User: This site on cytidine deaminase mixes greasy side chains with acidic and basic ones and exposed backbone. How does a small helical binder cover the nonpolar parts without leaving polar groups stranded?

The target sequence is: MTRAADVDWTLLRATARNAMERAYVPYSTFPVGAAAFTDDGRIVSGCNVENASYGLTLCAECSLVSDLVMGGGGRLVAFVCVDGNGDTLMPCGRCRQLLYEHSAEGMLLETVSGFKTIDEVIPDAFGPRQLDAYRASQNVPGES

The starting binder is: GLSEEALIKMRNALTEIAKKNGDGKVSIKDIDEAYKKFEKDYNKISVKLMFSAIRHQARARRADKVDIAAIRKMFDDYIAELNR

Modelled complex:
Amino acid sequence: MTRAADVDWTLLRATARNAMERAYVPYSTFPVGAAAFTDDGRIVSGCNVENASYGLTLCAECSLVSDLVMGGGGRLVAFVCVDGNGDTLMPCGRCRQLLYEHSAEGMLLETVSGFKTIDEVIPDAFGPRQLDAYRASQNVPGES
Amino acid sequence: GLSEEALIKMRNALTEIAKKNGDGKVSIKDIDEAYKKFEKDYNKISVKLMFSAIRHQARARRADKVDIAAIRKMFDDYIAELNR
């Protein structure tokens, strides 16, 4: 389990801010950048990419997860996202699900109210662990 | 975390490597050699993470070298975060 003291949050925030500077936000002028460390010692990042049809806008977390997978996969252990002022933001509900999918157990997020685990940010989530538990229950005759 | 003094020393060391190379770039091999040197002088976890972020610049661009301007910006951004 990753401890908050072992994470270089200054580096993560700096990386997220660098990503935020590259955001495509001609409609809202509200740039967001995100950064995360992986369990194998990599850093990944992303920025929001707006579309004139707002429903097609991609959150910073979307390109971050794409960066993770393109770089060989792995799991996220620490995450932060920032706005144009460098101030910490919370991921939206859709993006919390995206992060959960790729999260290591005990993944930490920096939030406006302190450090939280992914399970605290999206409690009772549905994801791979829950699917695995269901499939395991289907293979144990007469016990479920 | 890394102190401002440590960040400036690392930034300057990599800048000198780029000057010696003559193309304003730093190879992955150069980055790994610098990493081994600095992990002896500073917090190992912090140095590892910083140099992993530097290597990511090359990997994200599918390149075997990184422009020193990009590397210097990473250090300067970190220093700016320390002083917020």
């Amino acid at each position: 389990m990753t401890r908050a003291a072992d994470v270089d949050w200054t580096l993560l925030r700096a990386t997220a801010r660098n990503a935020m500077e590259r955001a495509y936000v001609p409609y809202s002028t509200f740039p967001v950048g995100a950064a995360a460390f992986t369990d194998d010692g990599r850093i990944v990042s992303g920025c929001n990419v707006e579309n004139a049809s707002y429903g097609l806008t991609l959150c910073a977390e979307c390109s971050l997860v794409s960066d993770l997978v393109m770089g060989g996969g792995g799991r996220l252990v620490a995450f932060v996202c920032v706005d144009g002022n460098g101030d910490t933001l919370m991921p939206c509900g859709r993006c919390r699900q995206l992060l959960y999918e790729h999260s290591a157990e005990g993944m930490l997020l920096e939030t406006v109210s302190g450090f939280k685990t992914i399970d605290e940010v999206i409690p009772d989530a549905f994801g791979p662990r829950q699917l695995d538990a269901y499939r395991a229950s289907q293979n144990v005759p007469g016990e479920s | 975390g890394l102190s401002e003094e440590a960040l400036i020393k690392m930034r300057n060391a990599l800048t000198e490597i780029a000057k010696k190379n003559g193309d304003g770039k730093v190879s992955i091999k150069d980055i790994d050699e610098a990493y081994k040197k600095f992990e002896k002088d500073y917090n190992k976890i912090s140095v590892k993470l910083m140099f992993s972020a530097i290597r990511h610049q090359a990997r994200a661009r599918r390149a075997d070298k990184v422009d020193i301007a990009a590397i210097r910006k990473m250090f300067d951004d970190y220093i700016a975060e320390l002083n917020r």

Model: It has to match both shape and charge, mainly using its third and fourth helices. All structures and binding effects here are computed, reflecting a model's judgment of the interface rather than any measurement. Every change is made to the template, meaning the best binder so far.

User: Binder Met50 rests against target Leu11, while binder His56 touches target Ile43 and hydrogen-bonds to its backbone and to Asp67. Would you expect M50Q with H56Y to help engagement?

Model: No, it should hinder engagement severely. The model cannot place this variant reliably. Glutamine is less greasy than methionine and tyrosine is bulkier than histidine, so either could be responsible.

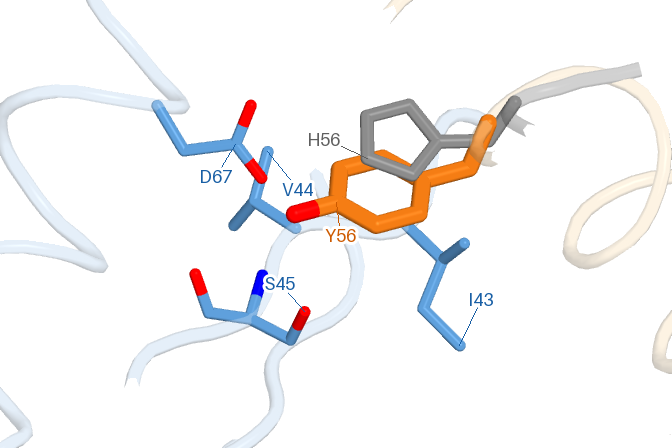
H56Y laid onto the template's pose near target Ile43 and Asp67, with the old side chain gray, the new one orange and target residues blue. Dashes in these pictures mark polar contacts in a single prediction; the text counts only contacts that most of the models share.

User: Binder Glu39, in helix 2, has no stable contact, and Leu49, in helix 3, leans on target Phe37. Are E39A and L49Q expected to increase affinity?

Model: Yes, a large increase is expected, and this becomes the template. Gln49 still meets Phe37 and adds hydrogen bonds to the target backbone at Asp6 and Asp8, while binder Ile45 settles against Asp6. The amide probably anchors that loop as leucine cannot. Ala39 makes no steady contact, though its contribution isn't separated.

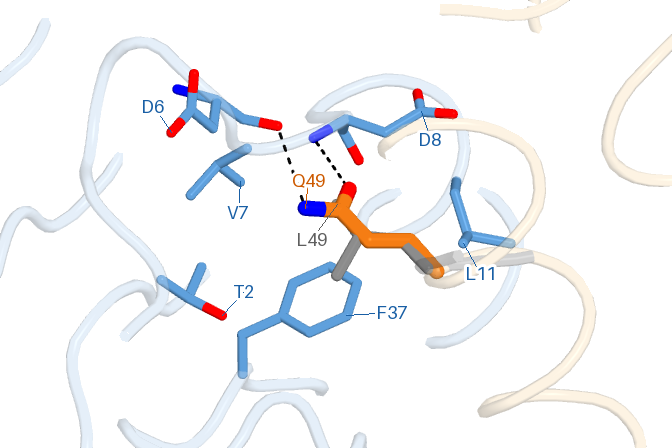
L49Q beside target Asp6, Asp8 and Phe37.

User: Binder Arg59 grazes target Arg42. Binder Tyr78, in helix 4, hydrogen-bonds to target Asp8 and covers Asp8, Thr10 and Leu11. Does R59L with Y78M weaken or strengthen association?

Model: It weakens the predicted association greatly. Leu59 has no steady partner. Met78 reaches target Thr10, Leu11 and Ala14 but lacks the hydroxyl for Asp8, and binder Asp77 loses its bond to target Asn18. Nonpolar contact may not repay those losses.

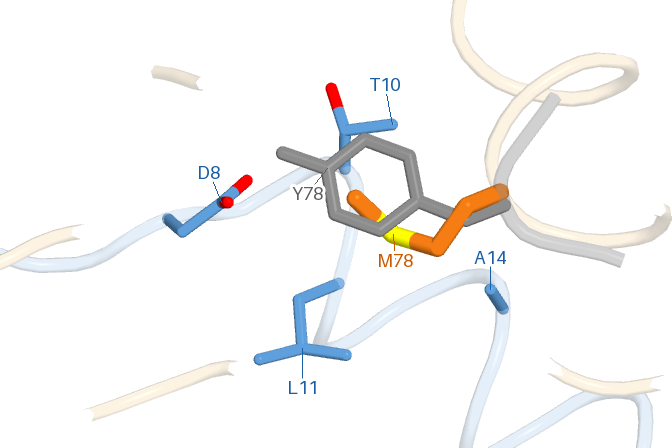
Y78M among target Asp8, Thr10, Leu11 and Ala14.

User: Binder Ile45 touches target Asp6, and binder Glu81 lies against target Thr10 and Arg13, forming salt bridges with Arg13 and Arg17. Does I45V with E81F show enhanced affinity?

Model: No, predicted affinity is diminished. Val45 hardly reaches Asp6. Phe81 spreads over target Arg13, Ala14, Arg17 and Gly86, but leaves the arginines without its predecessor's negative charge, a plausible cost.

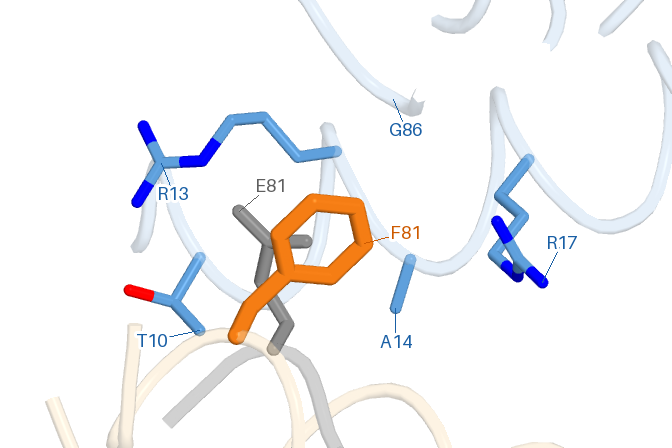
E81F near target Arg13, Ala14, Arg17 and Gly86.

User: Binder Gln49 holds the target's loop backbone, and His56 contacts target Ile43 and Asp67. Is Q49T with H56Q a gain, a loss or neutral?

Model: A predicted loss. Thr49 keeps Phe37 but appears too short to bond to the loop. Gln56 trades Asp67 for target Arg42 and the Ile43 backbone, and binder Ala53 loses touch with target Leu11 and Ile43.

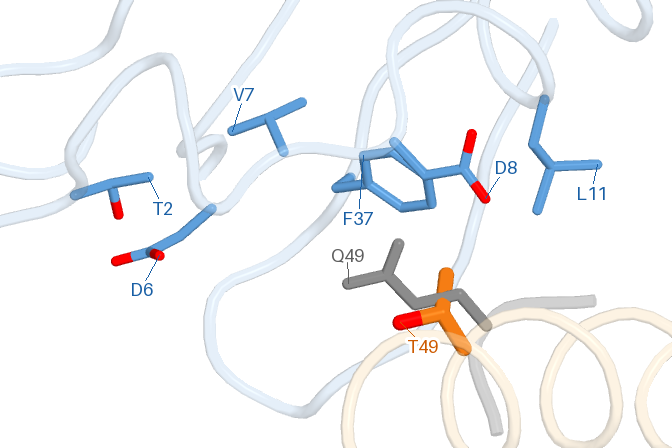
Q49T beside target Asp6, Asp8 and Phe37.

User: Binder Gln49 bonds to the backbone of target Asp6 and Asp8, and Ala53 sits against target Leu11 and Ile43. Would I regret ordering Q49E with A53S?

Model: Probably; predicted binding gets much worse, and no trustworthy pose emerges. Glutamate cannot donate hydrogen bonds as glutamine does and would bring negative charge to an acidic loop. Serine would put a hydroxyl on a greasy patch. Either could hurt.

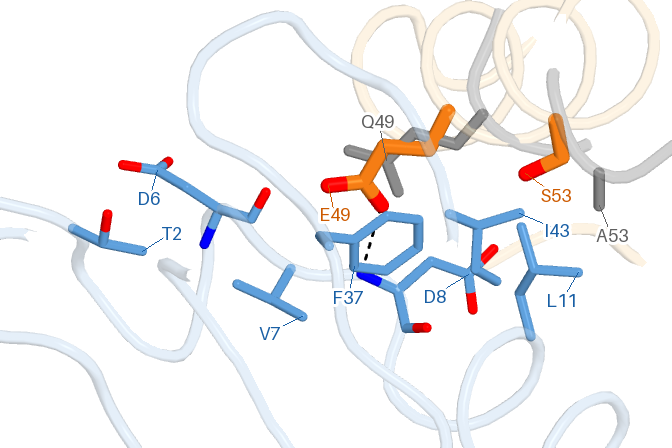
Q49E and A53S with target Asp6, Asp8, Leu11, Phe37 and Ile43.

User: Binder His56 meets target Ile43 and Asp67, and Glu81 pairs with target Arg13 and Arg17. Should H56Q with E81A help engagement?

Model: No, it should hinder it badly. Gln56 keeps an Asp67 bond but leaves Ile43, and Ala81 only brushes target Thr10. Binder Arg84 also loses its bond to the target Asn85 backbone. The missing salt bridges are a likely factor, though not isolated.

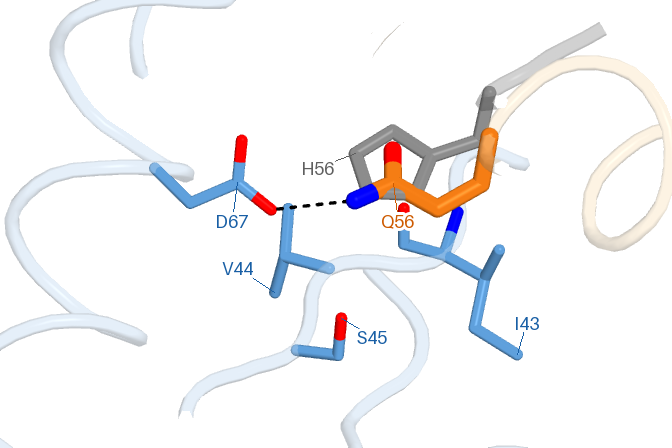
H56Q near target Ile43 and Asp67.

User: What about Q49S with A53I, replacing the binder's loop-binding amide and its methyl against target Leu11 and Ile43? Is an increase in affinity expected?

Model: No, a large decrease is expected. Ser49 retains only Phe37, although binder Ser46 picks up target Asp8. Ile53 keeps alanine's partners, but binder His56 comes off Ile43, perhaps because of crowding.

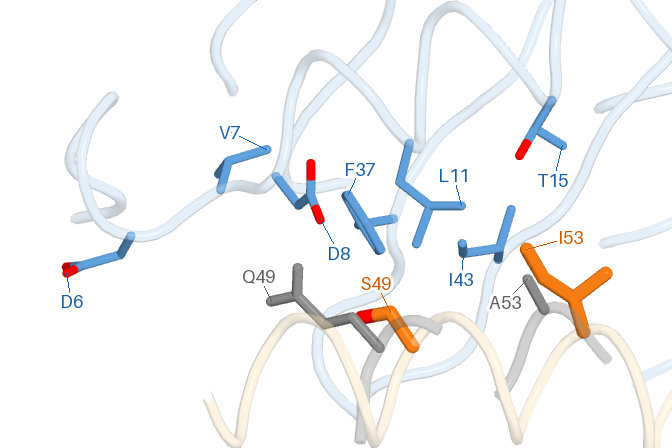
Q49S and A53I with target Asp6, Asp8, Leu11, Phe37 and Ile43.

User: Now Q49S, at that same loop contact, comes with D64E, in a binder loop with no lasting target contact. Weaker or stronger?

Model: Weaker, by prediction. Glu64 finds no steady partner either, so the likelier cause is serine's failure to bond to the target backbone. The milder drop hints that Ile53 adds a penalty in the previous variant.

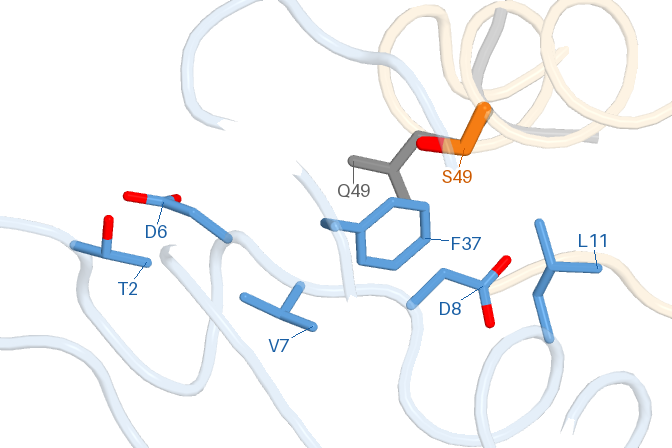
Q49S beside target Asp6, Asp8 and Phe37.

User: Binder Gly1 skims target Asp8, and Lys73, in helix 4, forms a salt bridge with target Glu21. Does G1Y with K73L enhance affinity over the template?

Model: No, computed affinity falls. Tyr1 only skims target Asp8 and Thr10, and Leu73 just reaches Asn18. The salt bridge disappears, as do binder His56's contacts with target Ile43 and Asp67. Either loss might matter.

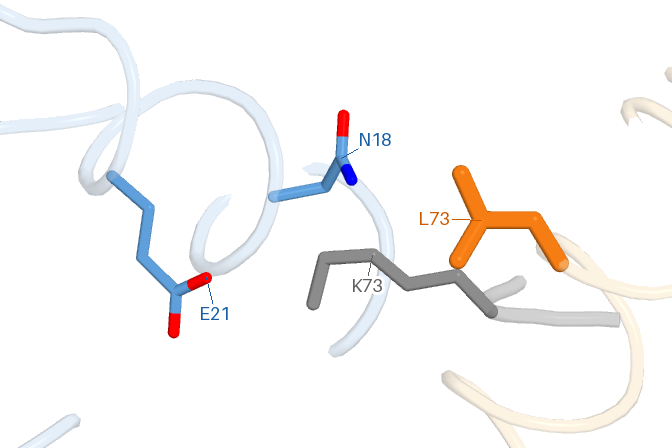
K73L near target Asn18 and Glu21.

User: Binder Tyr35, in helix 2, has no regular target contact, and Ala53 faces target Leu11 and Ile43. How would you label Y35E with A53V?

Model: A predicted gain, and the new template. Val53 keeps both partners, and binder Met74 now meets target Thr15 and Asn18, though Glu81's bridge to Arg17 lapses. Valine may fill the patch better than alanine without isoleucine's bulk. Glu35 makes no steady contact but could contribute indirectly.

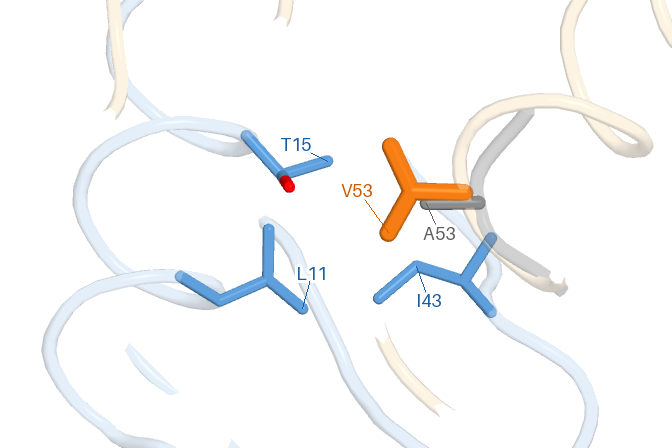
A53V among target Leu11, Thr15 and Ile43.

User: Binder Met74 lies across target Ala14, Thr15 and Asn18, while Tyr78 bonds to target Asp8 and covers Thr10 and Leu11. Is M74S with Y78L an order I'd regret?

Model: Probably; modelled binding gets worse. Ser74 loses steady contact, and Leu78 covers Thr10, Leu11 and Ala14 without bonding to Asp8. Binder Ser52 also releases the target Gly41 backbone. Both new side chains seem to offer less than those they replace.

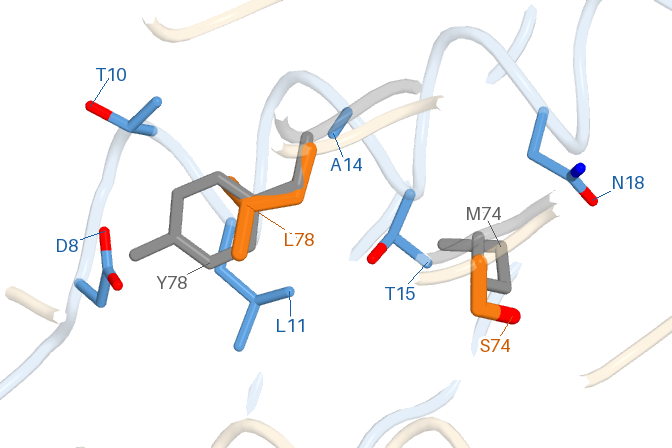
Y78L and M74S with target Asp8, Thr10, Leu11, Ala14, Thr15 and Asn18.

User: Binder Met50 now only grazes target Leu11, and Tyr78 spans target Asp8, Thr10 and Leu11. Would you expect M50Y with Y78K to help?

Model: No, it should hinder engagement greatly. The pose shifts, with Tyr50 bonding to Asp8 and touching Leu11, and Lys78 forming a salt bridge with Asp8. Position 78 no longer covers Thr10 or Leu11, and binder Lys73 parts from target Glu21. Satisfying Asp8 apparently isn't enough.

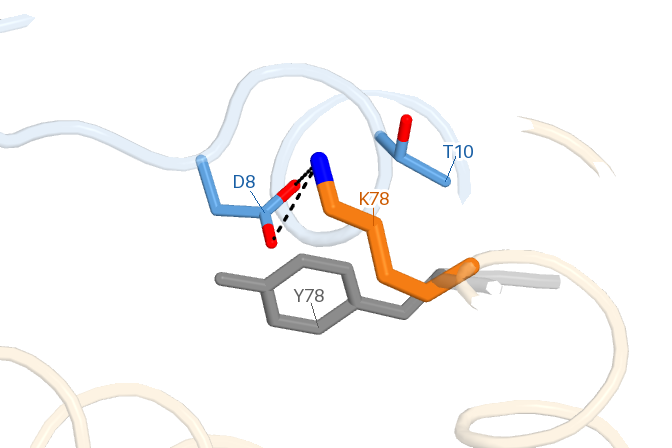
Y78K near target Asp8 and Thr10, with the old binder laid onto the new pose.

User: Binder Gln49 bonds to the target's loop backbone, and Tyr78 to the Asp8 side chain. Are Q49T and Y78L expected to raise affinity?

Model: No, a steep decrease is expected, and the model finds no dependable placement. Each change appears in an earlier variant that still docks, so removing both holds on this loop may be too much.

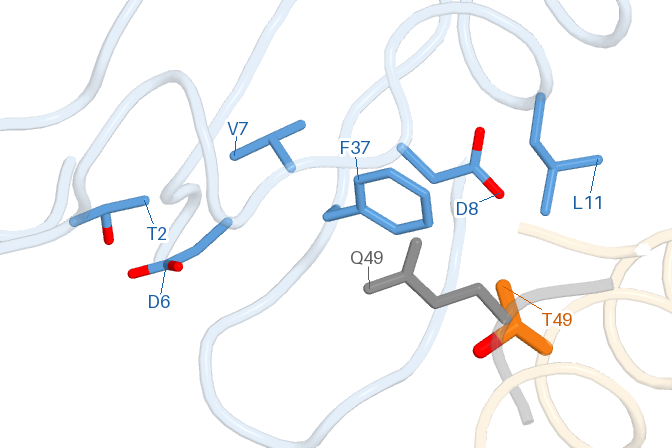
Q49T beside target Asp6, Asp8 and Phe37.

User: Binder His56 bonds to target Asp67, and Tyr78 to target Asp8. Does H56E with Y78M weaken or strengthen association?

Model: It weakens it sharply in the prediction. Glu56 still touches target Ile43 but puts a negative charge near Asp67. Met78 again covers Thr10, Leu11 and Ala14 without the Asp8 bond. Repulsion probably compounds the lost hydrogen bonds.

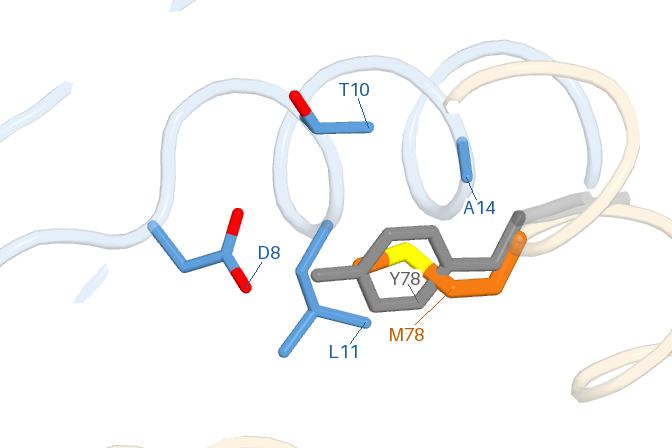
Y78M among target Asp8, Thr10, Leu11 and Ala14.

User: Binder Lys73 pairs with target Glu21. The binder's terminal Arg84, though near target Arg17, bonds to the Asn85 backbone, touches Gly86 and pairs with Asp87. Does K73R with R84F enhance affinity?

Model: No, predicted affinity is greatly diminished. Arg73 keeps the charge yet hardly contacts target Asn18 or Glu21, and Phe84 merely brushes Arg17. Losing the salt bridges to Glu21 and Asp87 likely outweighs any relief from repulsion.

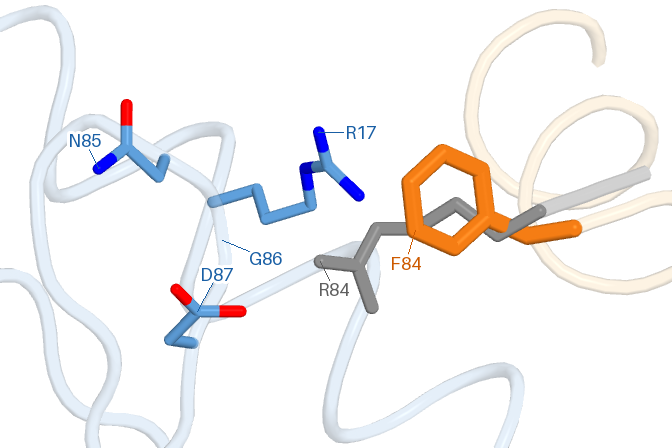
R84F near target Arg17, Asn85, Gly86 and Asp87.

User: Binder Gly1 lightly touches target Asp8, and Arg84 grips the target loop from Asn85 to Asp87. Is G1A with R84Y a gain, a loss or neutral?

Model: A large predicted loss. Ala1 behaves much like glycine, whereas Tyr84 makes no stable contact. That points to the arginine's charge and hydrogen bonding as the missing ingredients.

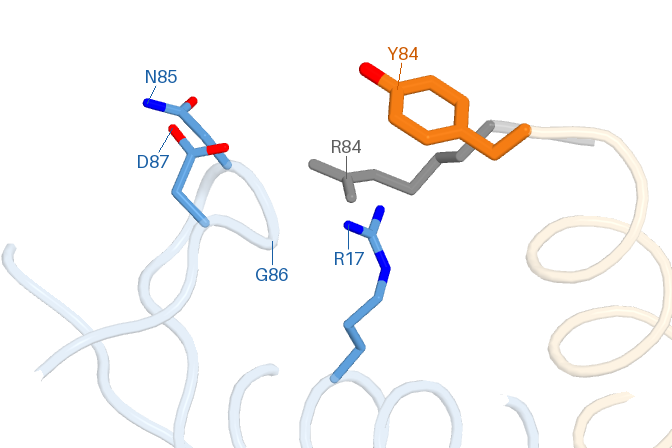
R84Y near target Arg17, Asn85, Gly86 and Asp87.

User: Binder Tyr78 spans target Asp8, Thr10 and Leu11, and Arg84 pairs with target Asp87. Would I regret Y78K with R84W?

Model: Probably; predicted binding gets far worse. Lys78 pairs with Asp8 and touches Leu11, but Trp84 finds no steady partner. Binder Val53 also leaves target Ile43, and His56 swaps target Asp67 for Ser45. The changes seem to unsettle helix 3 as well.

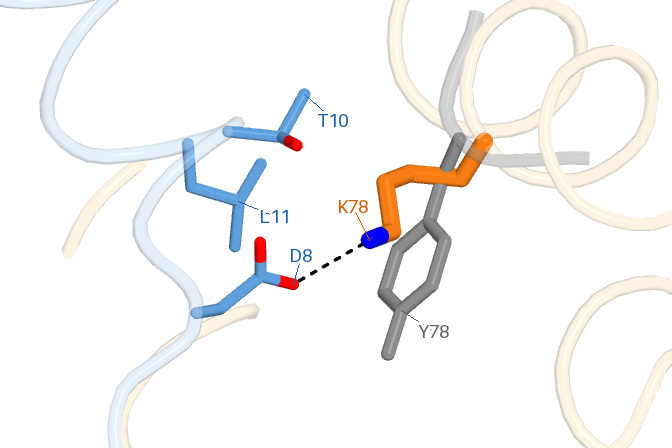
Y78K near target Asp8, Thr10 and Leu11, with the old binder laid onto the new pose.

User: Which design comes out best overall?

Model: The one carrying Y35E, E39A, L49Q and A53V. Its modelled interface is confident, and its predicted binding is far better than the starting binder's.

Its sequence is: GLSEEALIKMRNALTEIAKKNGDGKVSIKDIDEAEKKFAKDYNKISVKQMFSVIRHQARARRADKVDIAAIRKMFDDYIAELNR

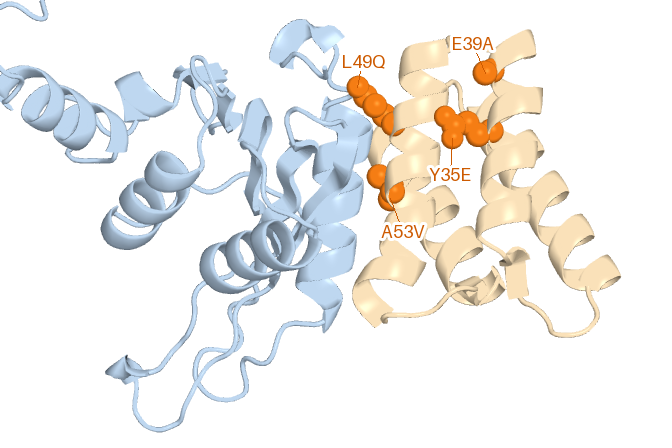
The whole final complex, with the target pale blue, the binder pale orange and side chains that differ from the start as orange spheres.

User: What does this target want from a binder?

Model: The predictions favor a nonpolar center ringed by well-matched polar groups, though the paired changes leave individual credit uncertain. On binder helix 3, they favor glutamine at 49 for the target backbone at Asp6 and Asp8, a compact hydrophobe such as valine at 53 for Leu11 and Ile43, and histidine at 56 for Ile43 and Asp67.

On helix 4, they favor methionine at 74 across target Ala14, Thr15 and Asn18, and tyrosine at 78, which both bonds to Asp8 and covers Thr10 and Leu11. Around these, binder Lys73, Glu81 and the terminal Arg84 complement target Glu21, Arg13 and Asp87, respectively.

They disfavor short side chains at 49, acids at 49 or 56, serine or isoleucine at 53, replacements that do only part of Tyr78's job, and trading the rim's salt bridges for greasy or aromatic side chains.